Swapping side chains in a nanobody against an intein domain

The surface this nanobody covers is a patchwork of strands, loops and a short helix, with many acidic side chains set among aromatic ones. It belongs to a bacterial intein C-terminal splicing domain-containing protein. All structures and binding outcomes here come from computation, and none has been measured.

Target: MDYYQIPSLSSVYLEDSYVLAIHEHDDRLVFDLDVVLTENHPFYNQPKEGEQYCYKRALLRFSGVSYIEWVHRRFVKFTDAAGESDYGNIDVFSKEGDCCALAGDWGEVKVKCSTIELTFVDYD

Starting nanobody: QVQLQESGGGLVQPGGSLRLSCAASGSTSNIRRYGWYRQPPGKQREWVATITVYDITYYADSVKGRFAISRDNAKNTVYLQMNDLKPEDTAVYYCNARERKVPSWGQGTQVTVSS

A model of the two together, with the target as the first chain:
């Protein structure tokens, strides 16, 4: 199934979102993102001047993880002229049952998990 | 700065094919991905296809299996091969290049699919 069929991911565009960090801990896999929001997302704002999309800081969390397999890793930062850095994008995200496959410039990972959620970094 | 120039648009019958080209010039060494977007008559610009500097490709659902994005690094040129064209593919097609969040756009090339 395609990732936008997952309710918390239905109004985002991961292929042009930027991975800022990847964290593994016990039963959790977390991608720290500058996530692209589509116009239908509740937190959507007009893109900043000069930027193509609306970007928001968010955590993509895989919880209840029973299995993580790194097909390969390449944690090499890209840095732009303004000094901002990332590991690239989430170019592939597919899900069949409880198994997800994600890939990008940072590598390729397979994860089996019970819960997938996107949590925005704080606007309270 | 990156300059983009599209070519290859035109009038074609349904079921036909076209190949679009996008020549990139200027400071291209920091470009991380190229894309094709299109703007149908009276509609907003929409994404069509992306190719990364590692030659990984992605497509909008509406064009999967019919369109192919590719590039020739030696010529600094990105291509969009469009097969089995349909009237709903009628649009101005734009080449896009991104260093990170900041895009560069071409001026567009018209594709018209009509019987």
């Amino acid at each position: 199934m395609d990732y936008y069929q997952i309710p918390s991911l239905s109004s985002v565009y991961l292929e042009d979102s930027y991975v800022l960090a990847i964290h593994e801990h016990d039963d959790r896999l977390v991608f720290d993102l500058d996530v692209v929001l589509t116009e239908n997302h509740p937190f959507y704002n007009q893109p900043k001047e000069g930027e193509q999309y609306c970007y928001k800081r968010a955590l993509l969390r895989f919880s209840g993880v029973s299995y993580i397999e790194w097909v390969h890793r390449r944690f090499v930062k890209f840095t732009d002229a303004a000094g901002e850095s990332d590991y690239g994008n989430i170019d592939v995200f597919s899900k069949e049952g409880d198994c997800c496959a994600l890939a990008g410039d940072w590598g390729e990972v397979k994860v089996k998990c019970s819960t997938i959620e996107l949590t925005f970094v704080d606007y309270d | 700065q990156v300059q983009l120039q599209e070519s290859g648009g035109g009038l074609v019958q349904p079921g036909g094919s076209l190949r679009l080209s996008c020549a990139a010039s200027g400071s291209t060494s920091n470009i991380r991905r190229y894309g094709w977007y299109r703007q149908p008559p009276g509609k907003q610009r929409e994404w069509v296809a992306t190719i990364t500097v590692y030659d990984i490709t992605y497509y909008a659902d509406s064009v999967k299996g019919r369109f192919a994005i590719s590039r020739d690094n030696a010529k600094n040129t990105v291509y969009l091969q469009m097969n089995d064209l349909k009237p709903e593919d009628t649009a101005v097609y734009y080449c896009n290049a991104r260093e990170r969040k900041v895009p560069s756009w071409g001026q567009g090339t018209q594709v018209t699919v009509s019987s």

Numbering runs sequentially along each chain, without an antibody scheme. Swaps are always in the binder, and each candidate is made from, and compared with, the best design so far.

Which direction does predicted binding move with P103Y? Result: sharply upward, and the swap is kept. In the binder's CDR3 loop, Pro103 rests against target Gln52. Tyrosine keeps that contact, reaches target Tyr53 and hydrogen-bonds to target Asp16. A large ring with a polar tip seems to suit this mixed patch.

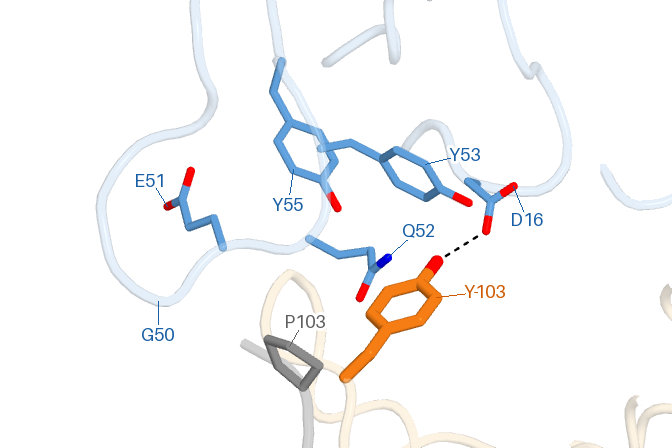
P103Y near target Asp16, Gln52 and Tyr53, with the old side chain gray, the new one orange and target residues blue. These views use one predicted model apiece and draw its polar contacts as dashes; the discussion ignores those that don't recur across predictions.

If R98E/R100W goes into CDR3, is the modelled complex more or less stable? Result: much less stable. Glu98 trades arginine's links to target Glu15, Asp16 and Asn89 for a hydrogen bond to Tyr18. Trp100 still lies against target Tyr18, Asp80 and Asp86 but loses the salt bridges to Glu84 and Asp86. Either swap could be responsible.

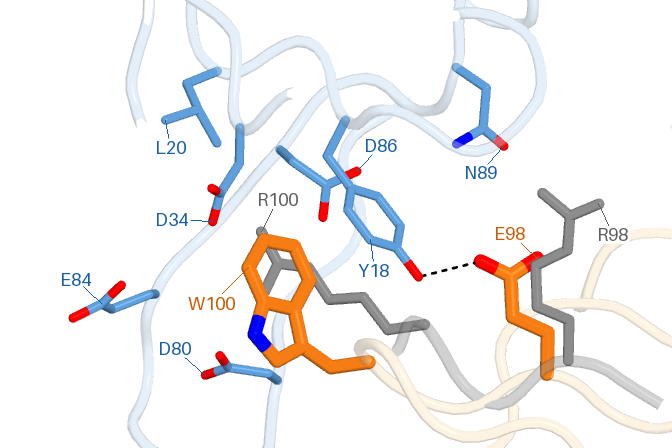
R98E/R100W near target Tyr18, Asp80, Glu84 and Asp86.

Does R98L reduce predicted affinity? Result: yes, greatly. Leucine only grazes target Tyr18 and Asn89, giving up the salt bridge to Asp16 and arginine's hydrogen bonds. A purely greasy side chain may be unwelcome in this polar spot.

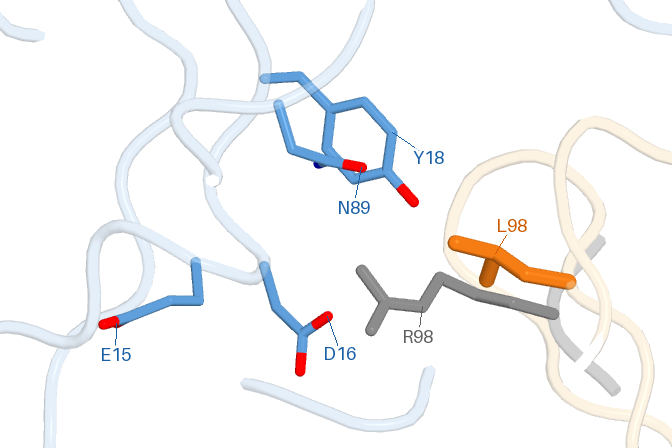
R98L near target Glu15, Asp16, Tyr18 and Asn89.

Might the R33D candidate be expected to bind more poorly? Result: yes, far more poorly. Arg33, in CDR1, forms salt bridges with target Asp91 and Asp105 and hydrogen-bonds to Asn89. With aspartate, no reliable bound arrangement emerges, plausibly because negative charge now faces negative charge.

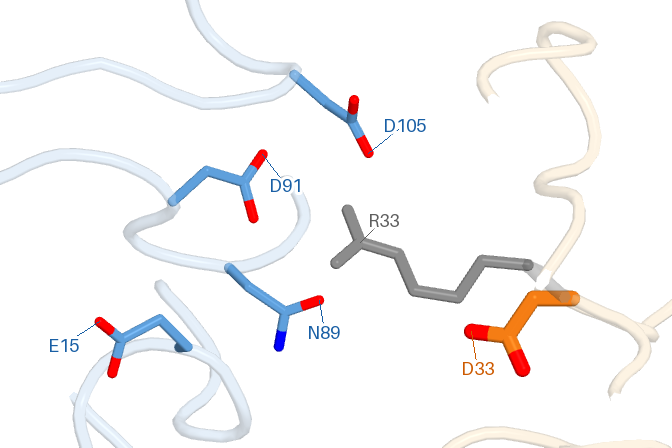
R33D near target Asn89, Asp91 and Asp105.

How does V53A/R98H affect predicted affinity? Result: affinity increases, and both swaps carry forward. In CDR2, Ala53 touches target Phe78 as valine did, while binder Thr52 gains a hydrogen bond to target Asp105. His98 only brushes target Asp16, so arginine's salt bridge there is dispensable in this combination. Neither swap can be credited alone.

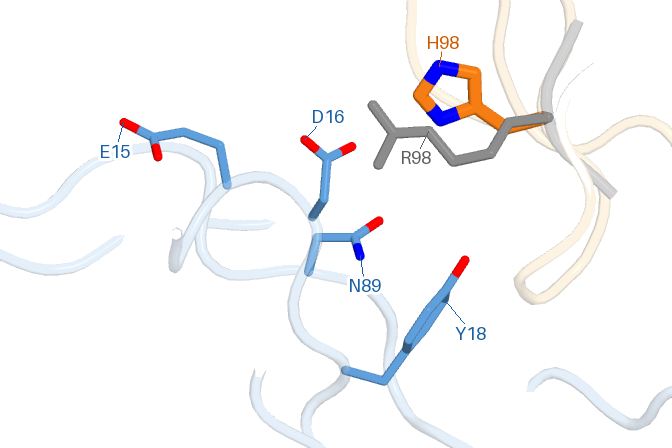
R98H near target Glu15, Asp16, Tyr18 and Asn89.

Does Y103G make the modelled binder stickier? Result: no, much less sticky. Glycine has no side chain to bond with target Asp16 or lean on Tyr53, and it hardly meets Gly50 and Gln52. Losing the ring and its hydroxyl likely explains the drop.

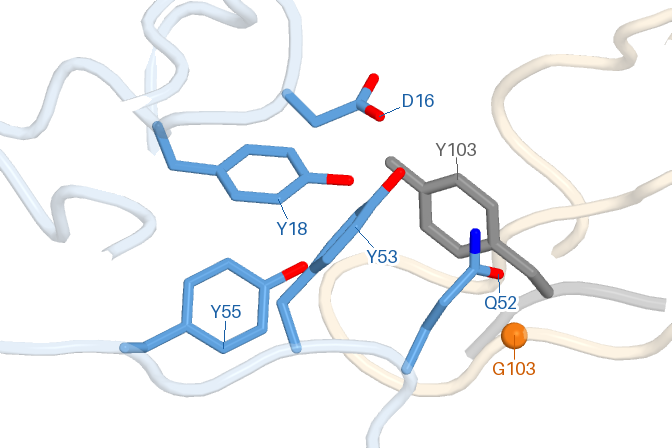
Y103G near target Asp16, Gln52 and Tyr53.

Where does predicted binding go with T52I/Y54R in CDR2? Result: steeply downward. Ile52 touches target Asp105 but cannot hydrogen-bond to it as threonine does. Arg54 loses tyrosine's contacts with target Phe78 and Asp105 and brings positive charge close to Arg74. Both changes could contribute.

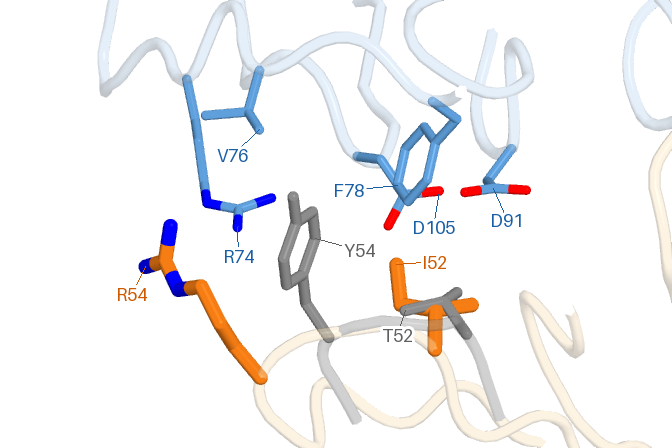
T52I/Y54R near target Arg74, Phe78 and Asp105.

With Y54F/Y103A, is the computed complex more or less stable? Result: far less stable. Phe54 preserves tyrosine's contacts with target Arg74, Phe78 and Asp105 and adds Val76. Ala103 retains target Gln52 but loses Asp16 and Tyr53, making it the likelier cause, though the pair cannot settle that.

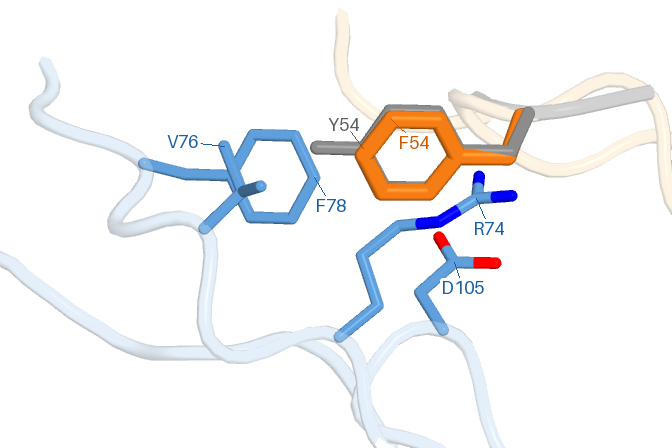
Y54F near target Arg74, Val76, Phe78 and Asp105.

Does T52R lower predicted affinity? Result: yes, by a wide margin. Arg52 replaces threonine's hydrogen bond with salt bridges to target Asp91 and Asp105 and a hydrogen bond to Asn89. However, binder Arg33 loses its bridge to Asp105, and binder Tyr54 leaves target Phe78. The long newcomer may be displacing well-placed neighbours.

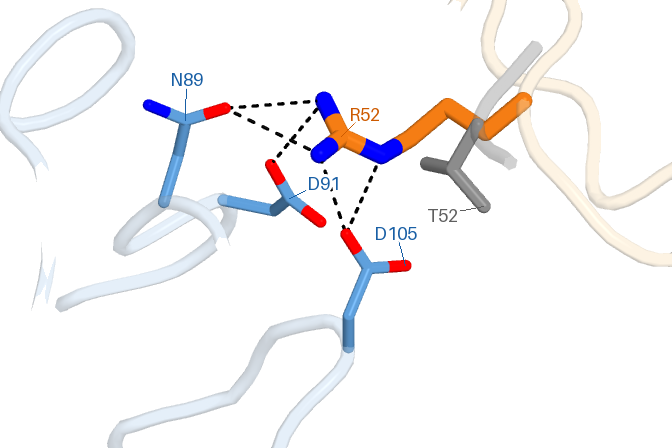
T52R near target Asn89, Asp91 and Asp105.

Should we expect poorer binding from R100Y? Result: no, it should be similar, and Arg100 stays. Tyrosine loses the salt bridge to target Asp86 and the contact with Glu84 but still lies against Tyr18, Asp80 and Asp86. Covering this patch may matter more than pairing charges with it.

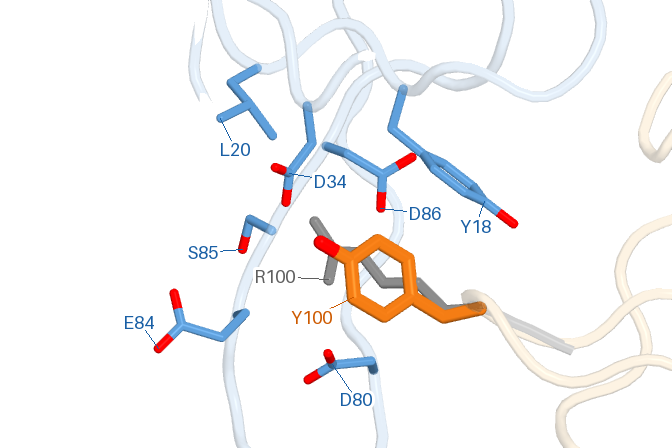
R100Y near target Tyr18, Asp80, Glu84 and Asp86.

What effect does R32Y/A53V have on computed affinity? Result: a large decrease. In CDR1, Tyr32 exchanges arginine's salt bridge with target Asp86 for a hydrogen bond, keeps Phe78 and adds Tyr18 and Gly88. Val53 still touches target Phe78, but binder Thr52 loses its bond to Asp105. Broader contact does not rescue the pair, whichever swap is costly.

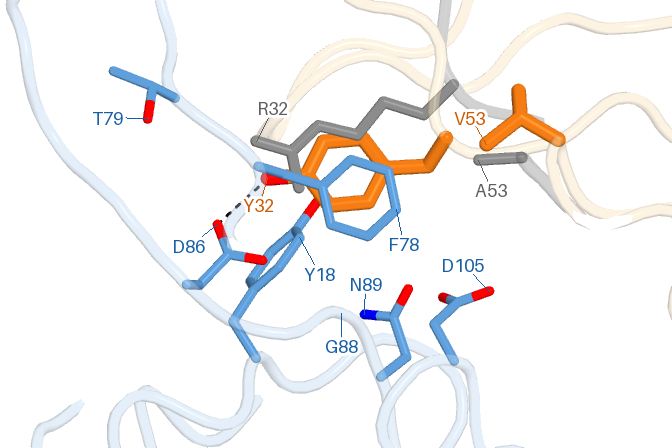
R32Y/A53V near target Tyr18, Phe78, Asp86 and Gly88.

Is the binder predicted to be stickier with R33F/Y54A? Result: no, far less sticky. The model cannot place this candidate with confidence. Phe33 lacks the charge to pair with target Asp91 and Asp105, and Ala54 lacks the ring that covers Arg74 and Phe78, so either loss could matter.

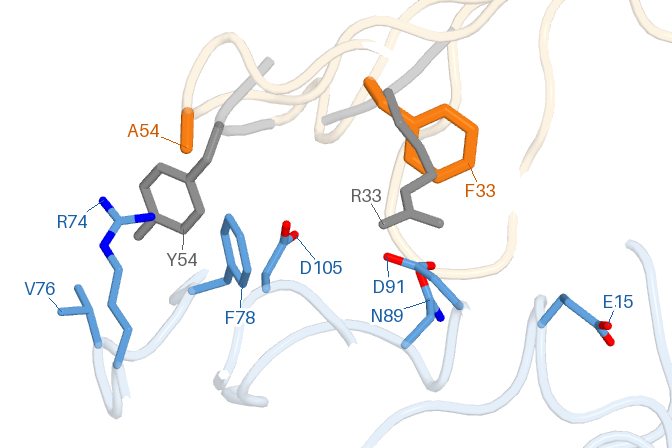
R33F/Y54A near target Arg74, Phe78, Asp91 and Asp105.

Which way does modelled binding move with Y103A alone? Result: strongly downward. Alanine touches target Gln52 but reaches neither Asp16 nor Tyr53. This swap suffices to explain the drop with Y54F/Y103A, leaving the effect of Phe54 unknown.

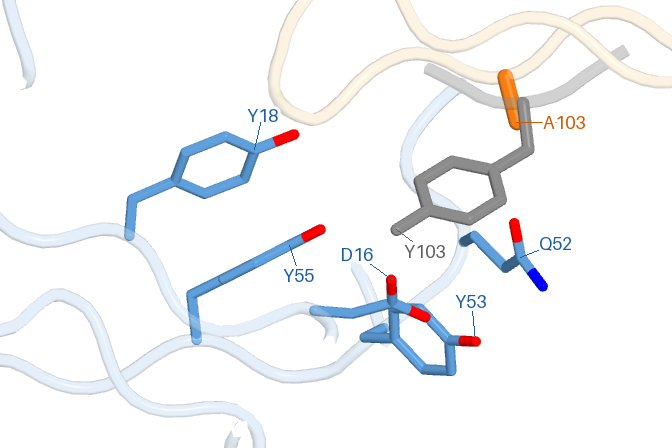
Y103A near target Asp16, Gln52 and Tyr53.

If E99L/V102R enters CDR3, is the predicted complex more or less stable? Result: more stable, and both swaps are kept. Glu99 scarcely reaches target Tyr18, and leucine makes no lasting contact. Where Val102 skims target Gly50, arginine settles against it and hydrogen-bonds to the backbone of Glu49 and Gly50. Those bonds may help, as may shedding a negative charge near an acidic surface.

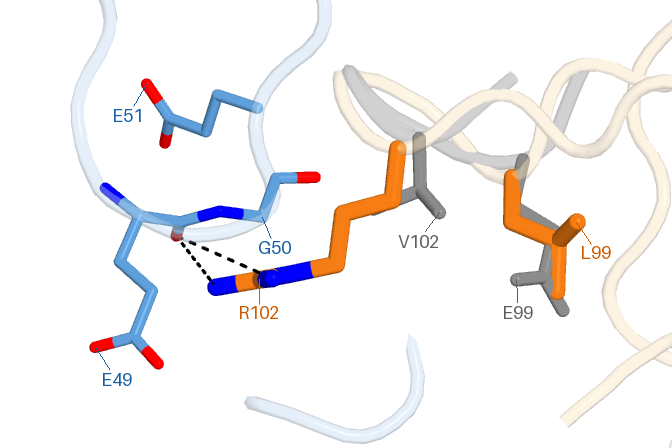
E99L/V102R near target Glu49, Gly50 and Glu51.

Does K101N in CDR3 reduce computed affinity? Result: yes, it does. Asparagine keeps the backbone hydrogen bond with target Gln52 and adds another to Tyr55, but loses lysine's salt bridge to Asp34 and its contact with Tyr18. Both length and charge probably count here.

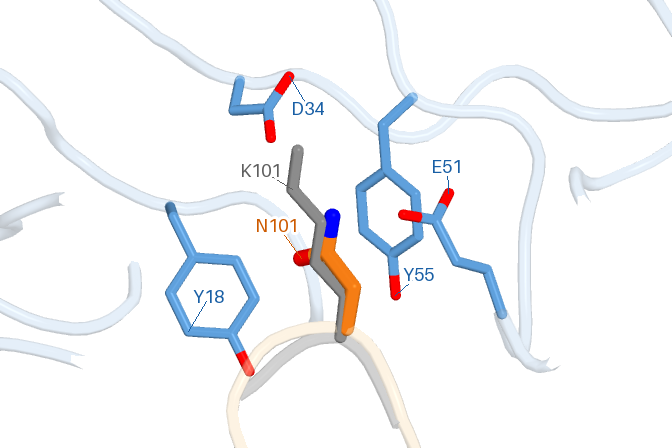
K101N near target Tyr18, Asp34, Glu51 and Tyr55.

Might R33L/Y103I be expected to weaken binding? Result: yes, considerably. Leu33 forfeits the salt bridges to target Asp91 and Asp105 and merely grazes Asn89. Ile103 still meets target Gln52 and Tyr53 but cannot hydrogen-bond to Asp16. Each swap removes polar bonding, and their shares cannot be separated.

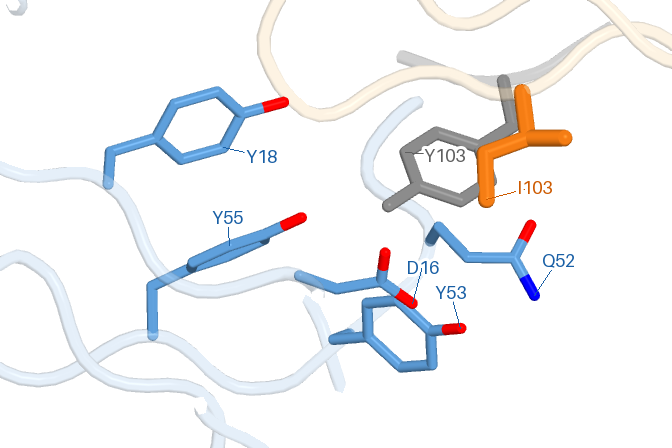
Y103I near target Asp16, Gln52 and Tyr53.

How does predicted affinity respond to T52N/K101H? Result: it decreases greatly. No trustworthy bound structure is found, so there are no new contacts to inspect. The swaps replace the threonine that bonds to target Asp105 and the lysine that pairs with Asp34, and either may be responsible.

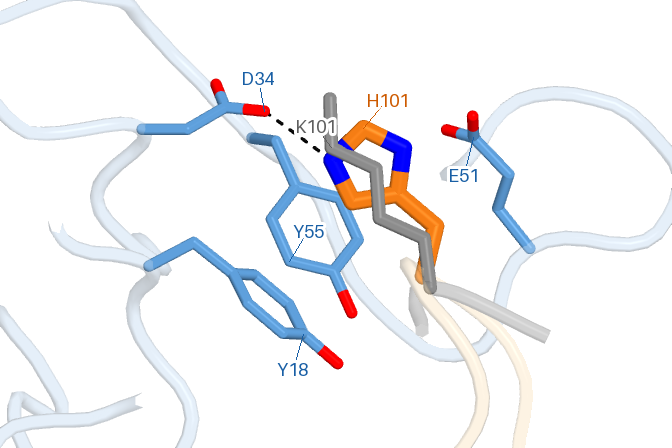
K101H near target Tyr18, Asp34, Glu51 and Tyr55.

The best design overall carries V53A/R98H/E99L/V102R/P103Y. It has a confidently modelled interface and is predicted to bind far better than the starting nanobody.

Final nanobody: QVQLQESGGGLVQPGGSLRLSCAASGSTSNIRRYGWYRQPPGKQREWVATITAYDITYYADSVKGRFAISRDNAKNTVYLQMNDLKPEDTAVYYCNAHLRKRYSWGQGTQVTVSS

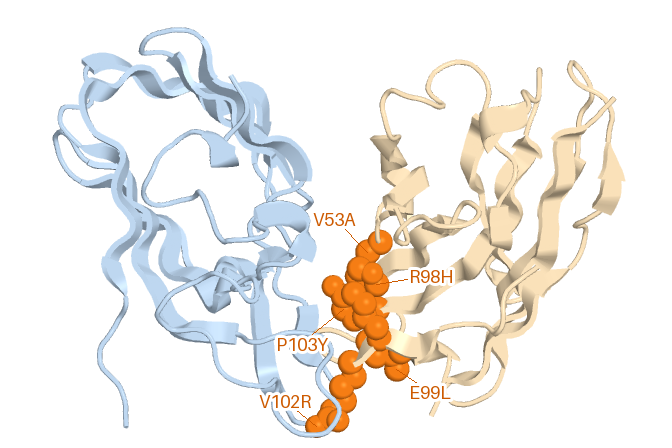
The final complex, with the target pale blue, the binder pale orange and side chains that differ from the start as orange spheres.

What does this target want? The predictions most clearly favor tyrosine at binder position 103, spanning target Asp16, Gln52 and Tyr53. They also favor long, positive side chains facing particular acids: binder Arg33 at target Asp91 and Asp105, and binder Lys101 at target Asp34. In CDR2, they favor the small, polar Thr52 beside target Asp105.

Evidence from paired swaps is less certain. It supports binder Arg32 against target Asp86, Ala53 and a ring at 54 by target Phe78, histidine at 98, and Leu99 together with an Arg102 that reaches the target's loop backbone. Binder position 100 accepts arginine or tyrosine about equally.

The predictions argue against an acid at binder position 33, leucine at 98, asparagine at 101 and tiny side chains at 103. They also discourage arginine at 52: even on this acidic surface, positive charge appears to help only where it fits alongside the contacts already there.